# Side-chain substitutions in an antibody Fv against ribosomal protein L31

The site on eukaryotic 60S ribosomal protein L31 poses a mixed chemical problem. Lysines and arginines sit among histidines and small or aliphatic residues, so a binder must accommodate positive charge, polar groups and nonpolar surface together. The binder is an antibody Fv, with its heavy chain (HC) and light chain (LC) each numbered sequentially. Residues without a chain label belong to the target. All structures and binding changes are computed, and none is confirmed by measurement.

Target: MPAQTPKTTKTGEKKKSTRQLTGVELTVHVAKLIHKVSFKQRAPRAVKEIKKLATQRFKTSDVRLEPKLNKHIWSKGIKGCPTRIRVKMQRKRNEDEDAKEKFYTLVSHVPVPTFTGLLTASSFD

Starting design: VH: QVQLKESGPGILQPSQTLSLTCSFSGFSLDDSALYISWIRQPSGKGLEWLAHIEDDDFKYYNPSLKSRLKISKDTSNNQVFLKITSVDTADTATYYCVQDGGEYWGQGTSVTVSS VL: DIVLTQSPGSLAVSLGQRATISCRASESVIEYGDNELHWYQQKPGQPPKLLIYRASTRASGIPDRFSGSGSRTDFTLTINPVEADDVATYYCQQDKGDIPTFGAGTKLEIK

A model of the two together, with the target as the first chain:
């Protein structure tokens, strides 16, 4: 019997060897994500790029922004948005039985007094 | 409606400090998620990025020139400044200020370091 | 620093034909899942003008005859058809991470 990583690694003991990302807190450098984008499109583009970043990290197409985060992104009007935003991204179980995906990603605002020296913090189950 | 305009000394001597000012309008650095950058171009040659600064005062410098560069801003007057210390003839170029987040360039200011 | 190598250094193209300009990066320019590779046009006596950002997205006001393609390390700017107004030097630029760099430029002429 050749050694292999069994599909059953998702049970009990094997869970440790296949850790899944469940949360990330990071500083989103919005200026970088939306640079070269016209002023009329900055806040909407920032929302799109933040969702794309969450999808890339958690491999979910269903990404939801908490209302407080969305309000913060739009806080400088249509033409502007914050240069940096501290966010928390969390994988959540989708409670809708008919959902195409079992999980969605929730993105929330983490208010901070400064961005200097903040590092990305990851959580696993 | 976005405009950027560079100003500088035109001509200076080796070992002096080059001081450049970028004055801009049509946006506020405090309200936008963007950079203001300095880029230079010697006559007939390519483009060289020097530094940039963001509205939250993060600053970035070209590593090959870092010890000679200082970037700063005066947000209330819509100005960004660049200083280059200890200039020599290799610093002769057209200097541009650029809004990297918004695709806008100034017309450039010519600087000659004469020997 | 990421080195960008453009080819050719200069290019002569007849009006109405296709021009193709290459840019190769010394390492991947992907950041946040996008190719951070941009194209600029600089006409004589003028500042550079953004044509294409993130490899393939045209900047505001740029006609369809300019297009960009490629990924990771290998990128192409295509001008089709070439018009007289396209006489310029074309630069690629990357800004992955903190230190942007430019290619050496490709000079387009009409033959």
């Amino acid at each position: 019997m050749p050694a292999q990583t069994p599909k059953t690694t998702k049970t009990g003991e094997k869970k440790k060897s296949t850790r899944q990302l469940t949360g990330v807190e990071l500083t989103v450098h919005v200026a970088k994500l939306i640079h070269k984008v016209s002023f009329k499109q900055r806040a909407p583009r920032a929302v799109k790029e933040i969702k794309k970043l969450a999808t890339q990290r958690f491999k979910t197409s269903d990404v939801r922004l908490e209302p407080k985060l969305n309000k913060h992104i739009w806080s400088k009007g249509i033409k502007g948005c914050p240069t940096r935003i501290r966010v928390k991204m969390q994988r959540k179980r989708n409670e809708d039985e008919d959902a195409k995906e079992k999980f969605y990603t929730l993105v929330s605002h983490v208010p901070v007094p400064t961005f200097t020296g903040l590092l990305t913090a990851s959580s696993f189950d | 409606q976005v405009q950027l305009k560079e100003s500088g000394p035109g001509i200076l001597q080796p070992s002096q400090t080059l001081s450049l000012t970028c004055s801009f309008s049509g946006f506020s650095l405090d309200d936008s998620a963007l950079y203001i950058s300095w880029i230079r171009q010697p006559s007939g040659k390519g483009l060289e990025w020097l530094a940039h600064i963001e509205d939250d005062d993060f600053k970035y410098y070209n590593p090959s020139l870092k010890s000679r560069l200082k970037i700063s801003k005066d947000t209330s007057n819509n100005q960004v400044f660049l200083k280059i210390t200890s200039v020599d003839t290799a610093d002769t170029a057209t200097y541009y200020c650029v809004q990297d987040g918004g695709e806008y360039w100034g017309q450039g200011t010519s600087v000659t370091v004469s020997s | 620093d990421i080195v960008l190598t453009q080819s050719p250094g200069s290019l002569a193209v007849s009006l109405g034909q296709r021009a193709t300009i290459s840019c190769r990066a010394s390492e991947s320019v992907i950041e946040y899942g996008d190719n951070e590779l941009h194209w600029y046009q600089q006409k004589p006596g003028q500042p550079p003008k953004l044509l294409i950002y993130r490899a393939s997205t045209r900047a505001s006001g740029i006609p369809d005859r300019f297009s960009g393609s490629g990924s990771r390390t290998d990128f192409t700017l295509t001008i089709n058809p070439v018009e007289a107004d396209d006489v310029a030097t074309y630069y690629c630029q990357q800004d992955k991470g903190d230190i942007p760099t430019f290619g050496a430029g490709t000079k387009l002429e009409i033959k």

## Step 1: leucine in place of HC Asp55

Leucine in place of HC Asp55, in CDR-H2, scores far below the starting design. The aspartate hydrogen-bonds to Thr83, which a leucine side chain cannot do. The variant has no reliable pose, so the lost bond is only a likely cause.

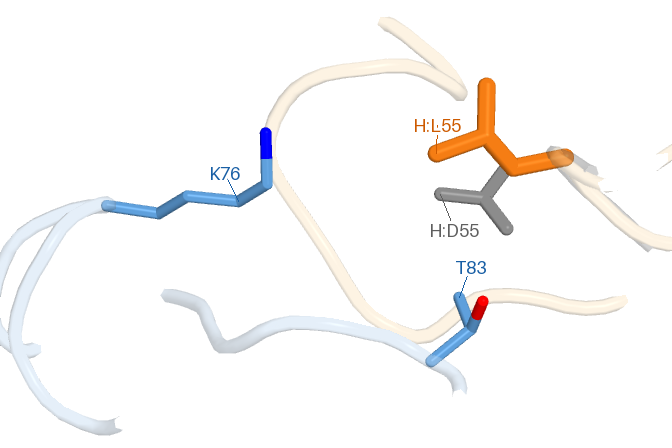
Leucine in place of HC Asp55 near Lys76 and Thr83, with the old side chain gray, the new one orange and target residues blue. These views use one predicted model apiece and draw its polar contacts as dashes; only those that persist from model to model count as bonds in the text.

## Step 2: asparagine in place of LC Asp95

In CDR-L3, asparagine in place of LC Asp95 underperforms the starting design in silico. The aspartate hydrogen-bonds to His35 and, through its backbone, to Lys32. Asparagine could in principle make both bonds, but its placement is uncertain and the cause stays unresolved.

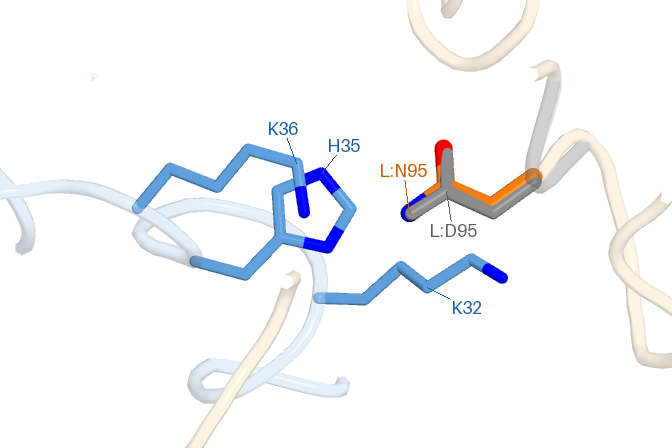
Asparagine in place of LC Asp95, overlaid on the earlier pose beside Lys32, His35 and Lys36.

## Step 3: arginine in place of HC Glu54

Arginine in place of HC Glu54, in CDR-H2, is expected to reduce affinity sharply. The glutamate hydrogen-bonds to His29 and forms a salt bridge with Arg84. Reversing the charge probably turns that attraction into repulsion, and the model finds no dependable pose.

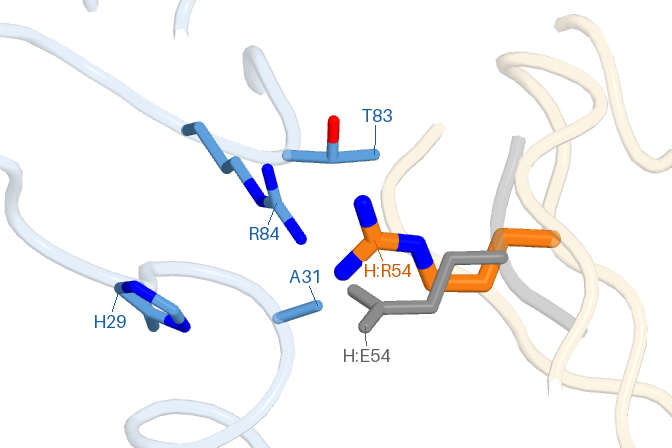
Arginine in place of HC Glu54, with His29, Ala31, Thr83 and Arg84.

## Step 4: asparagine in place of HC Ala33, tryptophan in place of HC Glu54

Asparagine in place of HC Ala33, together with tryptophan in place of HC Glu54, comes out far ahead in the prediction. This variant becomes the running best.

In CDR-H1, the alanine lies against Ala31, Cys81 and Thr83, and its backbone bonds to Arg42. The asparagine touches Ile34 and hydrogen-bonds to Arg42, Thr83 and the backbone of Cys81. The tryptophan trades the glutamate's polar links for a broad contact across His29, Ala31, Thr83 and Arg84.

The pose also shifts. HC Asp31 reaches Lys76, HC Asp56 meets Thr83 and HC Asp100 bonds to His35. HC Val2 and HC Phe27 leave Phe39, and HC Asp30 loses its backbone bond to Lys76. The gain cannot be assigned to either substitution alone.

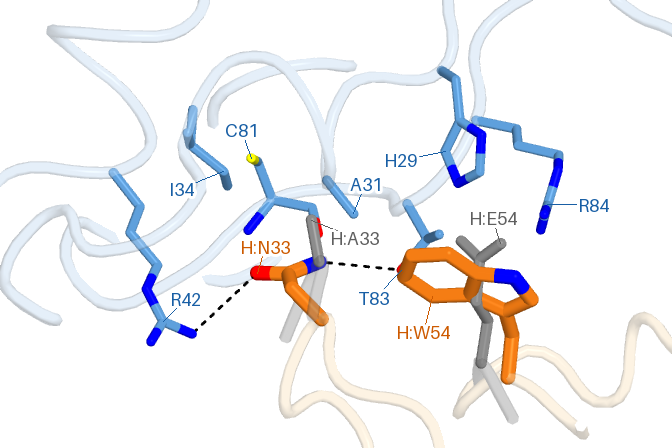
Asparagine in place of HC Ala33 and tryptophan in place of HC Glu54, among His29, Ala31, Ile34, Arg42, Cys81, Thr83 and Arg84.

## Step 5: serine in place of HC Asp100

Serine in place of HC Asp100, in CDR-H3, scores level with the running best and is not kept. The hydrogen bond to His35 disappears and the serine makes no lasting contact, suggesting that this bond contributes little.

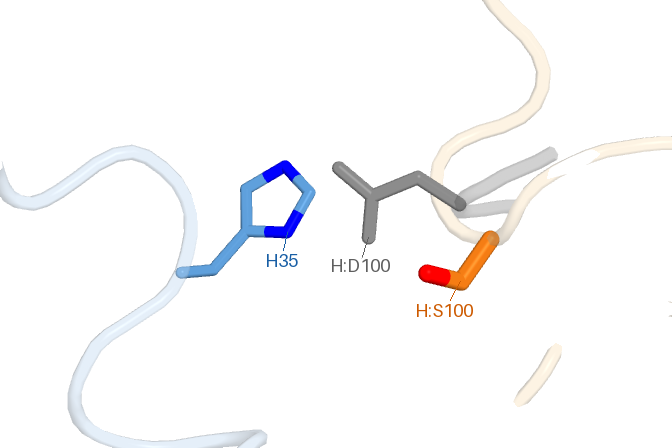
Serine in place of HC Asp100, with His35.

## Step 6: serine in place of HC Asp56

With serine in place of HC Asp56, in CDR-H2, the design falls far behind in the prediction. The aspartate rests against Thr83 and pairs with Arg84. Neutral serine cannot form that salt bridge, which may be why the complex is no longer modelled with confidence.

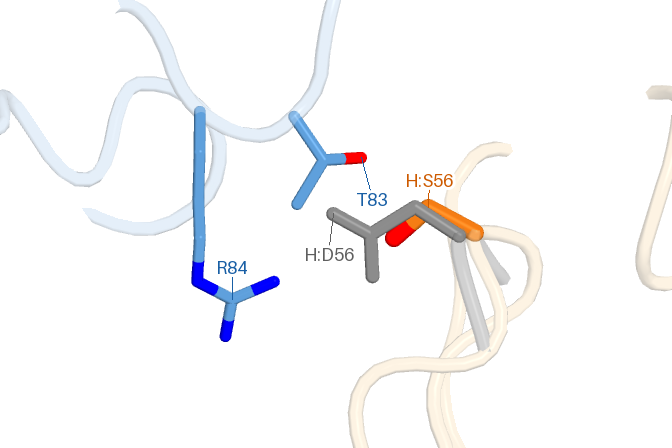
Serine in place of HC Asp56, overlaid on the earlier pose beside Thr83 and Arg84.

## Step 7: glycine in place of HC Asn33, tyrosine in place of HC Trp54

Glycine in place of HC Asn33 and tyrosine in place of HC Trp54 together underperform heavily in silico. Glycine removes the amide that sits among Arg42, Cys81 and Thr83, while tyrosine offers a smaller ring to the surface between His29 and Arg84. No reliable pose emerges, and either change could be responsible.

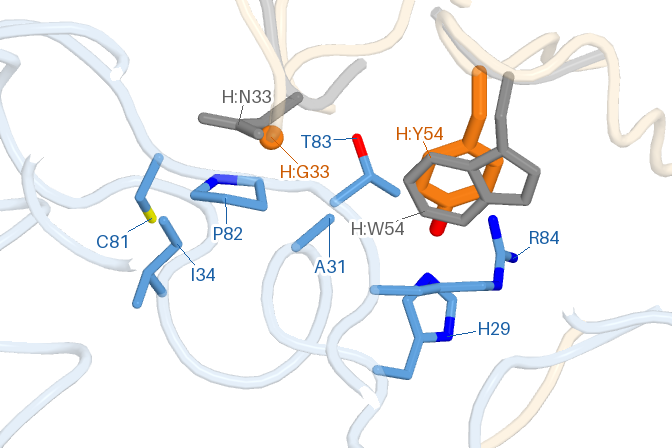
Glycine in place of HC Asn33 and tyrosine in place of HC Trp54, near His29, Ala31, Ile34, Cys81, Thr83 and Arg84.

## Step 8: arginine in place of LC Tyr32

Arginine in place of LC Tyr32, in CDR-L1, scores far below the running best. The tyrosine nestles among His29, Lys32, Leu33 and Leu53 and hydrogen-bonds to the His29 backbone. Arginine retains only Leu33. LC Glu31 and LC Arg54 also lose contacts with Lys32, and HC Asn33 with Ile34. A flexible cation seems a poor replacement for a ring in this partly nonpolar niche.

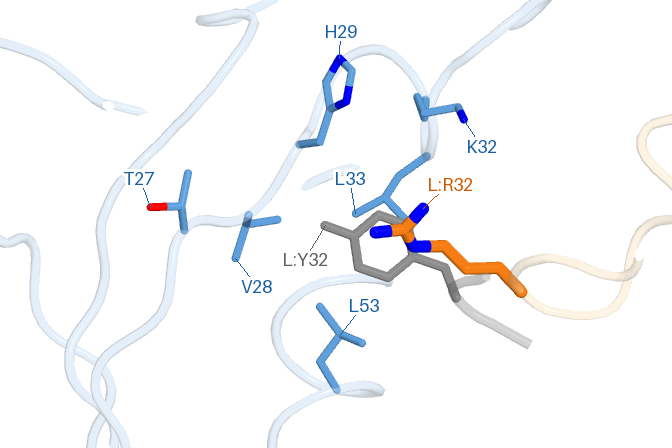
Arginine in place of LC Tyr32, with His29, Lys32, Leu33 and Leu53.

## Step 9: phenylalanine in place of LC Glu36

Phenylalanine in place of LC Glu36, also in CDR-L1, is expected to enhance affinity and joins the running best. The glutamate, bonded to His35 in the starting design, has no persistent partner by this stage. The new ring lies against Lys32, plausibly along its aliphatic stem, and framework residue LC Tyr53 gains contact with His35.

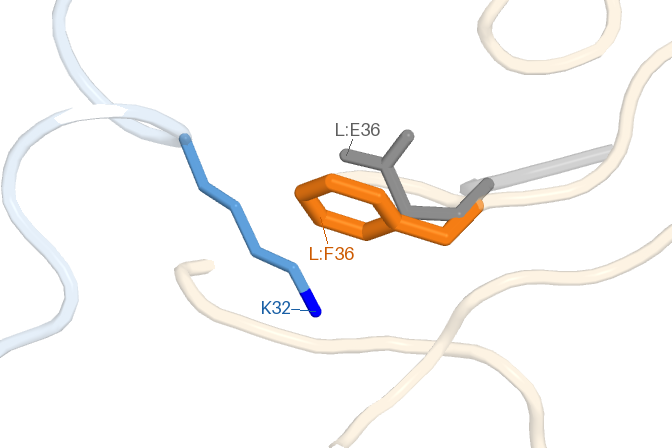
Phenylalanine in place of LC Glu36, beside Lys32.

## Step 10: glycine in place of HC Ser32, glutamine in place of HC Asp56

Glycine in place of HC Ser32, combined with glutamine in place of HC Asp56, comes out far behind in the prediction. The serine bonds to Arg42 through its backbone, which glycine could do, although it may loosen CDR-H1. Glutamine lacks the charge that pairs with Arg84. The pose is uncertain, and the two effects cannot be separated.

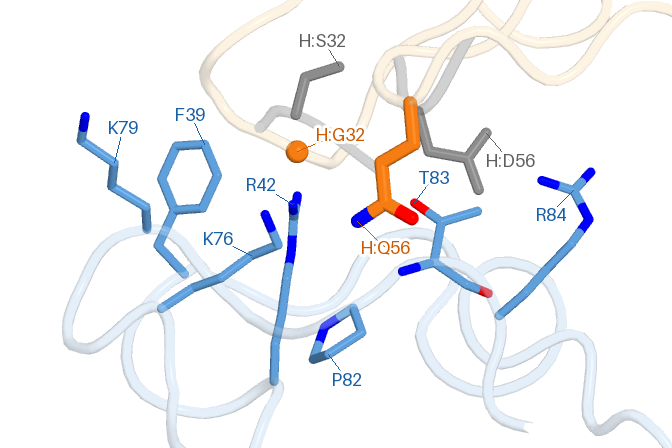
Glycine in place of HC Ser32 and glutamine in place of HC Asp56, overlaid on the earlier pose near Arg42, Thr83 and Arg84.

## Step 11: threonine in place of HC Asp56, arginine in place of HC Glu103

A large drop in affinity is predicted for threonine in place of HC Asp56 with arginine in place of HC Glu103. Both acids form salt bridges, the first with Arg84 and the second, from CDR-H3, with Lys36. Neither replacement can do so, and the arginine may repel Lys36. The variant has no trustworthy pose, and neither substitution is isolated.

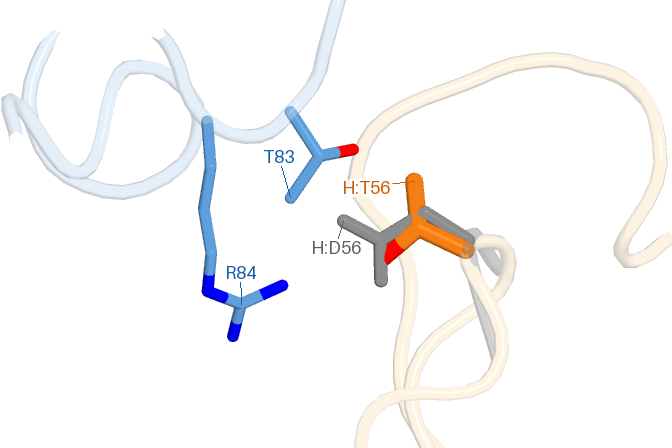
Threonine in place of HC Asp56, overlaid on the earlier pose beside Thr83 and Arg84.

## Step 12: leucine in place of LC Tyr32

Leucine in place of LC Tyr32 underperforms the running best by a wide margin in silico. It keeps Leu33 and Leu53 but loses His29 and Lys32. Contacts of HC Asp31 with Lys76 and LC Tyr53 with His35 also lapse. Hydrophobicity alone appears insufficient, since leucine, like arginine, fails to reproduce the tyrosine's ring contacts and its bond to the His29 backbone.

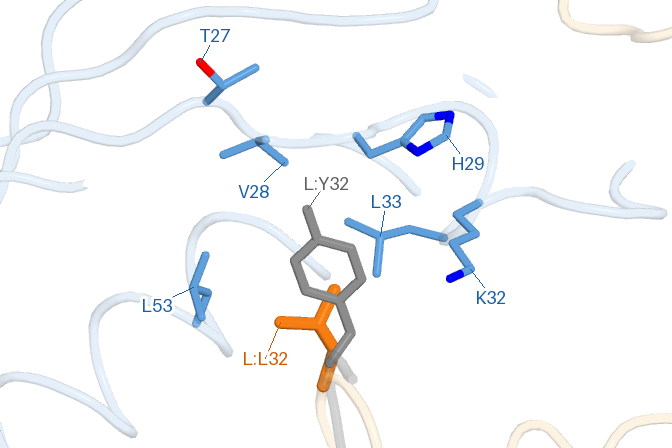
Leucine in place of LC Tyr32, with His29, Lys32, Leu33 and Leu53.

## Step 13: tyrosine in place of HC Trp54

On its own, tyrosine in place of HC Trp54 scores far below the running best. It still covers His29, Ala31 and Thr83 and adds a hydrogen bond to His29, but no longer touches Arg84. HC Asp31 loses its salt bridge with Lys76, and the bond from HC Asn33 to Thr83 becomes a simple contact. New contacts from HC Leu34 to Phe39 and HC Asp100 to His35 do not compensate. The larger indole probably spans this surface better.

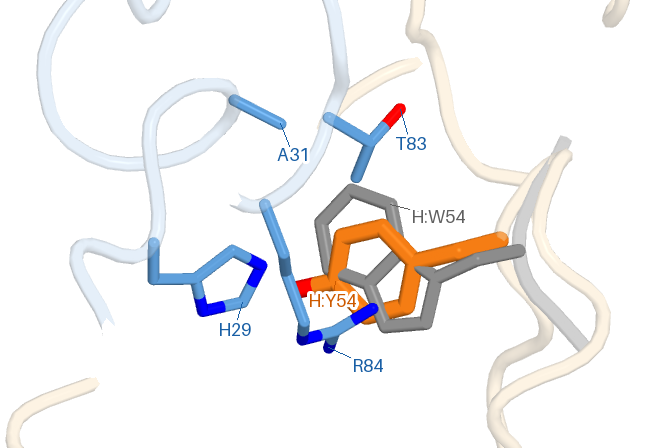
Tyrosine in place of HC Trp54, with His29, Ala31, Thr83 and Arg84.

## Step 14: tyrosine in place of HC Trp54 and LC Asp34

Tyrosine in place of both HC Trp54 and LC Asp34 comes out behind in the prediction. Here HC Tyr54 bonds to His29 and touches Arg84 but misses Ala31 and Thr83, again covering only part of the tryptophan's footprint.

In CDR-L1, the aspartate has no stable partner, whereas LC Tyr34 contacts Leu33 and Glu49 and hydrogen-bonds to Glu49 and Lys52. HC Glu103 gains packing against Lys36, while LC Glu31 and LC Tyr32 lose theirs against Lys32. The deficit is smaller than in step 13, so LC Tyr34 may offset some of the loss, though it is not tested alone.

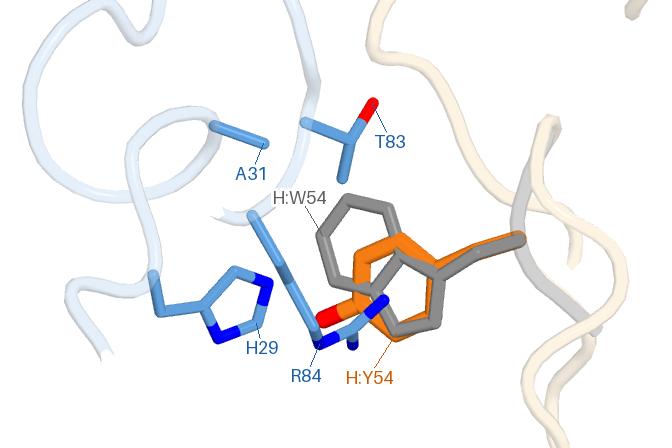
Tyrosine in place of HC Trp54, shown against His29, Ala31, Thr83 and Arg84.

## Step 15: aspartate in place of LC Tyr53, leucine in place of LC Asp95

Aspartate in place of LC Tyr53 with leucine in place of LC Asp95 leaves predicted affinity about unchanged, and the pair is not kept. Ring contacts with His35 and Lys36 give way to a hydrogen bond to His35. LC Leu95 preserves the backbone bond to Lys32, by now that position's only contact. LC Arg54 exchanges its bond to the Lys32 backbone for contact with His35. Both changes may be tolerated, or their effects may cancel.

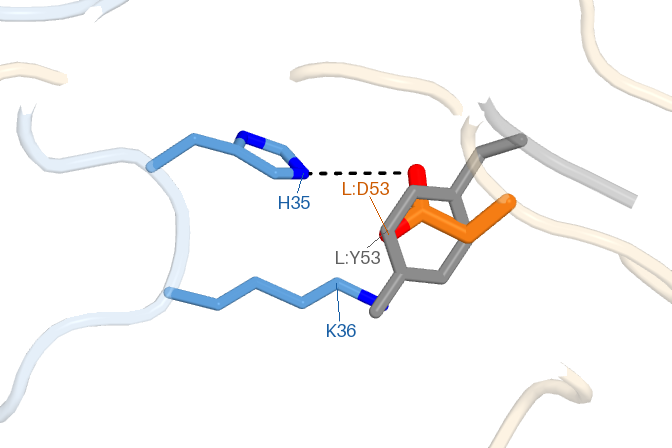
Aspartate in place of LC Tyr53, with His35 and Lys36.

## Step 16: glutamate in place of HC Tyr60

Glutamate in place of HC Tyr60, in CDR-H2, outperforms the running best in silico and is carried forward. The contacts do not explain this. The tyrosine's hydrogen bond to Arg84 is lost, the glutamate finds no steady partner, and HC Phe58 leaves Thr116. Longer-range attraction to the basic surface is one possibility.

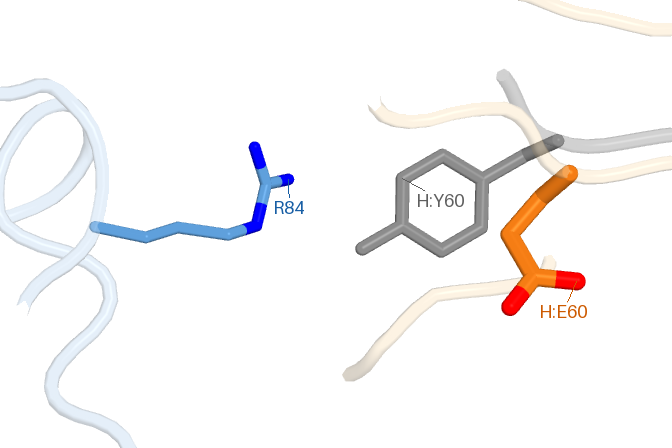
Glutamate in place of HC Tyr60, with Arg84.

## Step 17: tryptophan in place of HC Asp56

Tryptophan in place of HC Asp56 is expected to reduce affinity greatly. A bulky ring replaces the acid that touches Thr83 and pairs with Arg84, and no convincing pose results. Every variant lacking this aspartate fares similarly, whatever the size of the replacement, which points to the salt bridge.

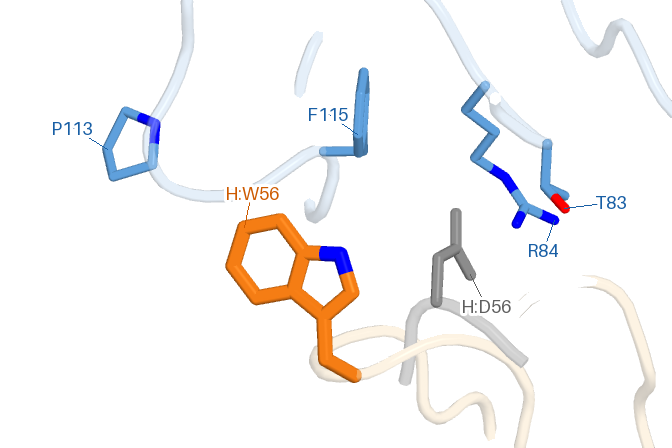
Tryptophan in place of HC Asp56, overlaid on the earlier pose near Thr83, Arg84, Pro113 and Phe115.

## The resulting design

The best design overall is that of step 16, carrying HC Asn33, HC Trp54, HC Glu60 and LC Phe36. It scores far above the starting design, and its interface is modelled with confidence.

Final design: VH: QVQLKESGPGILQPSQTLSLTCSFSGFSLDDSNLYISWIRQPSGKGLEWLAHIWDDDFKEYNPSLKSRLKISKDTSNNQVFLKITSVDTADTATYYCVQDGGEYWGQGTSVTVSS VL: DIVLTQSPGSLAVSLGQRATISCRASESVIEYGDNFLHWYQQKPGQPPKLLIYRASTRASGIPDRFSGSGSRTDFTLTINPVEADDVATYYCQQDKGDIPTFGAGTKLEIK

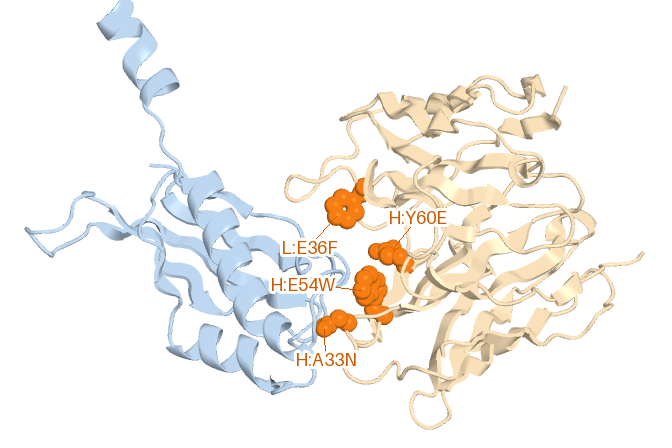
The whole final complex, with the target pale blue, the binder pale orange and side chains that differ from the start as orange spheres.

## What the predictions favor

Around Thr83 and Arg84, the predictions favor aspartate at HC 55 and HC 56 beside tryptophan at HC 54. HC Asn33 supplies hydrogen bonds to Arg42, Cys81 and Thr83, although its separate contribution is unknown. Glutamate is preferred to tyrosine at HC 60 without making direct contact.

Around Lys32 and Leu33, they favor aromatic rings, with tyrosine at LC 32 and phenylalanine at LC 36. HC Asp31, HC Glu103 and LC Glu31 complete the modelled interface by pairing with Lys76, Lys36 and Lys32, respectively.

The changes to avoid are neutral residues at HC 56, leucine at HC 55, arginine or the smaller tyrosine ring at HC 54, and arginine or leucine at LC 32. Overall, this target appears to want acids that reach its basic side chains and rings broad enough to cover the surface between them.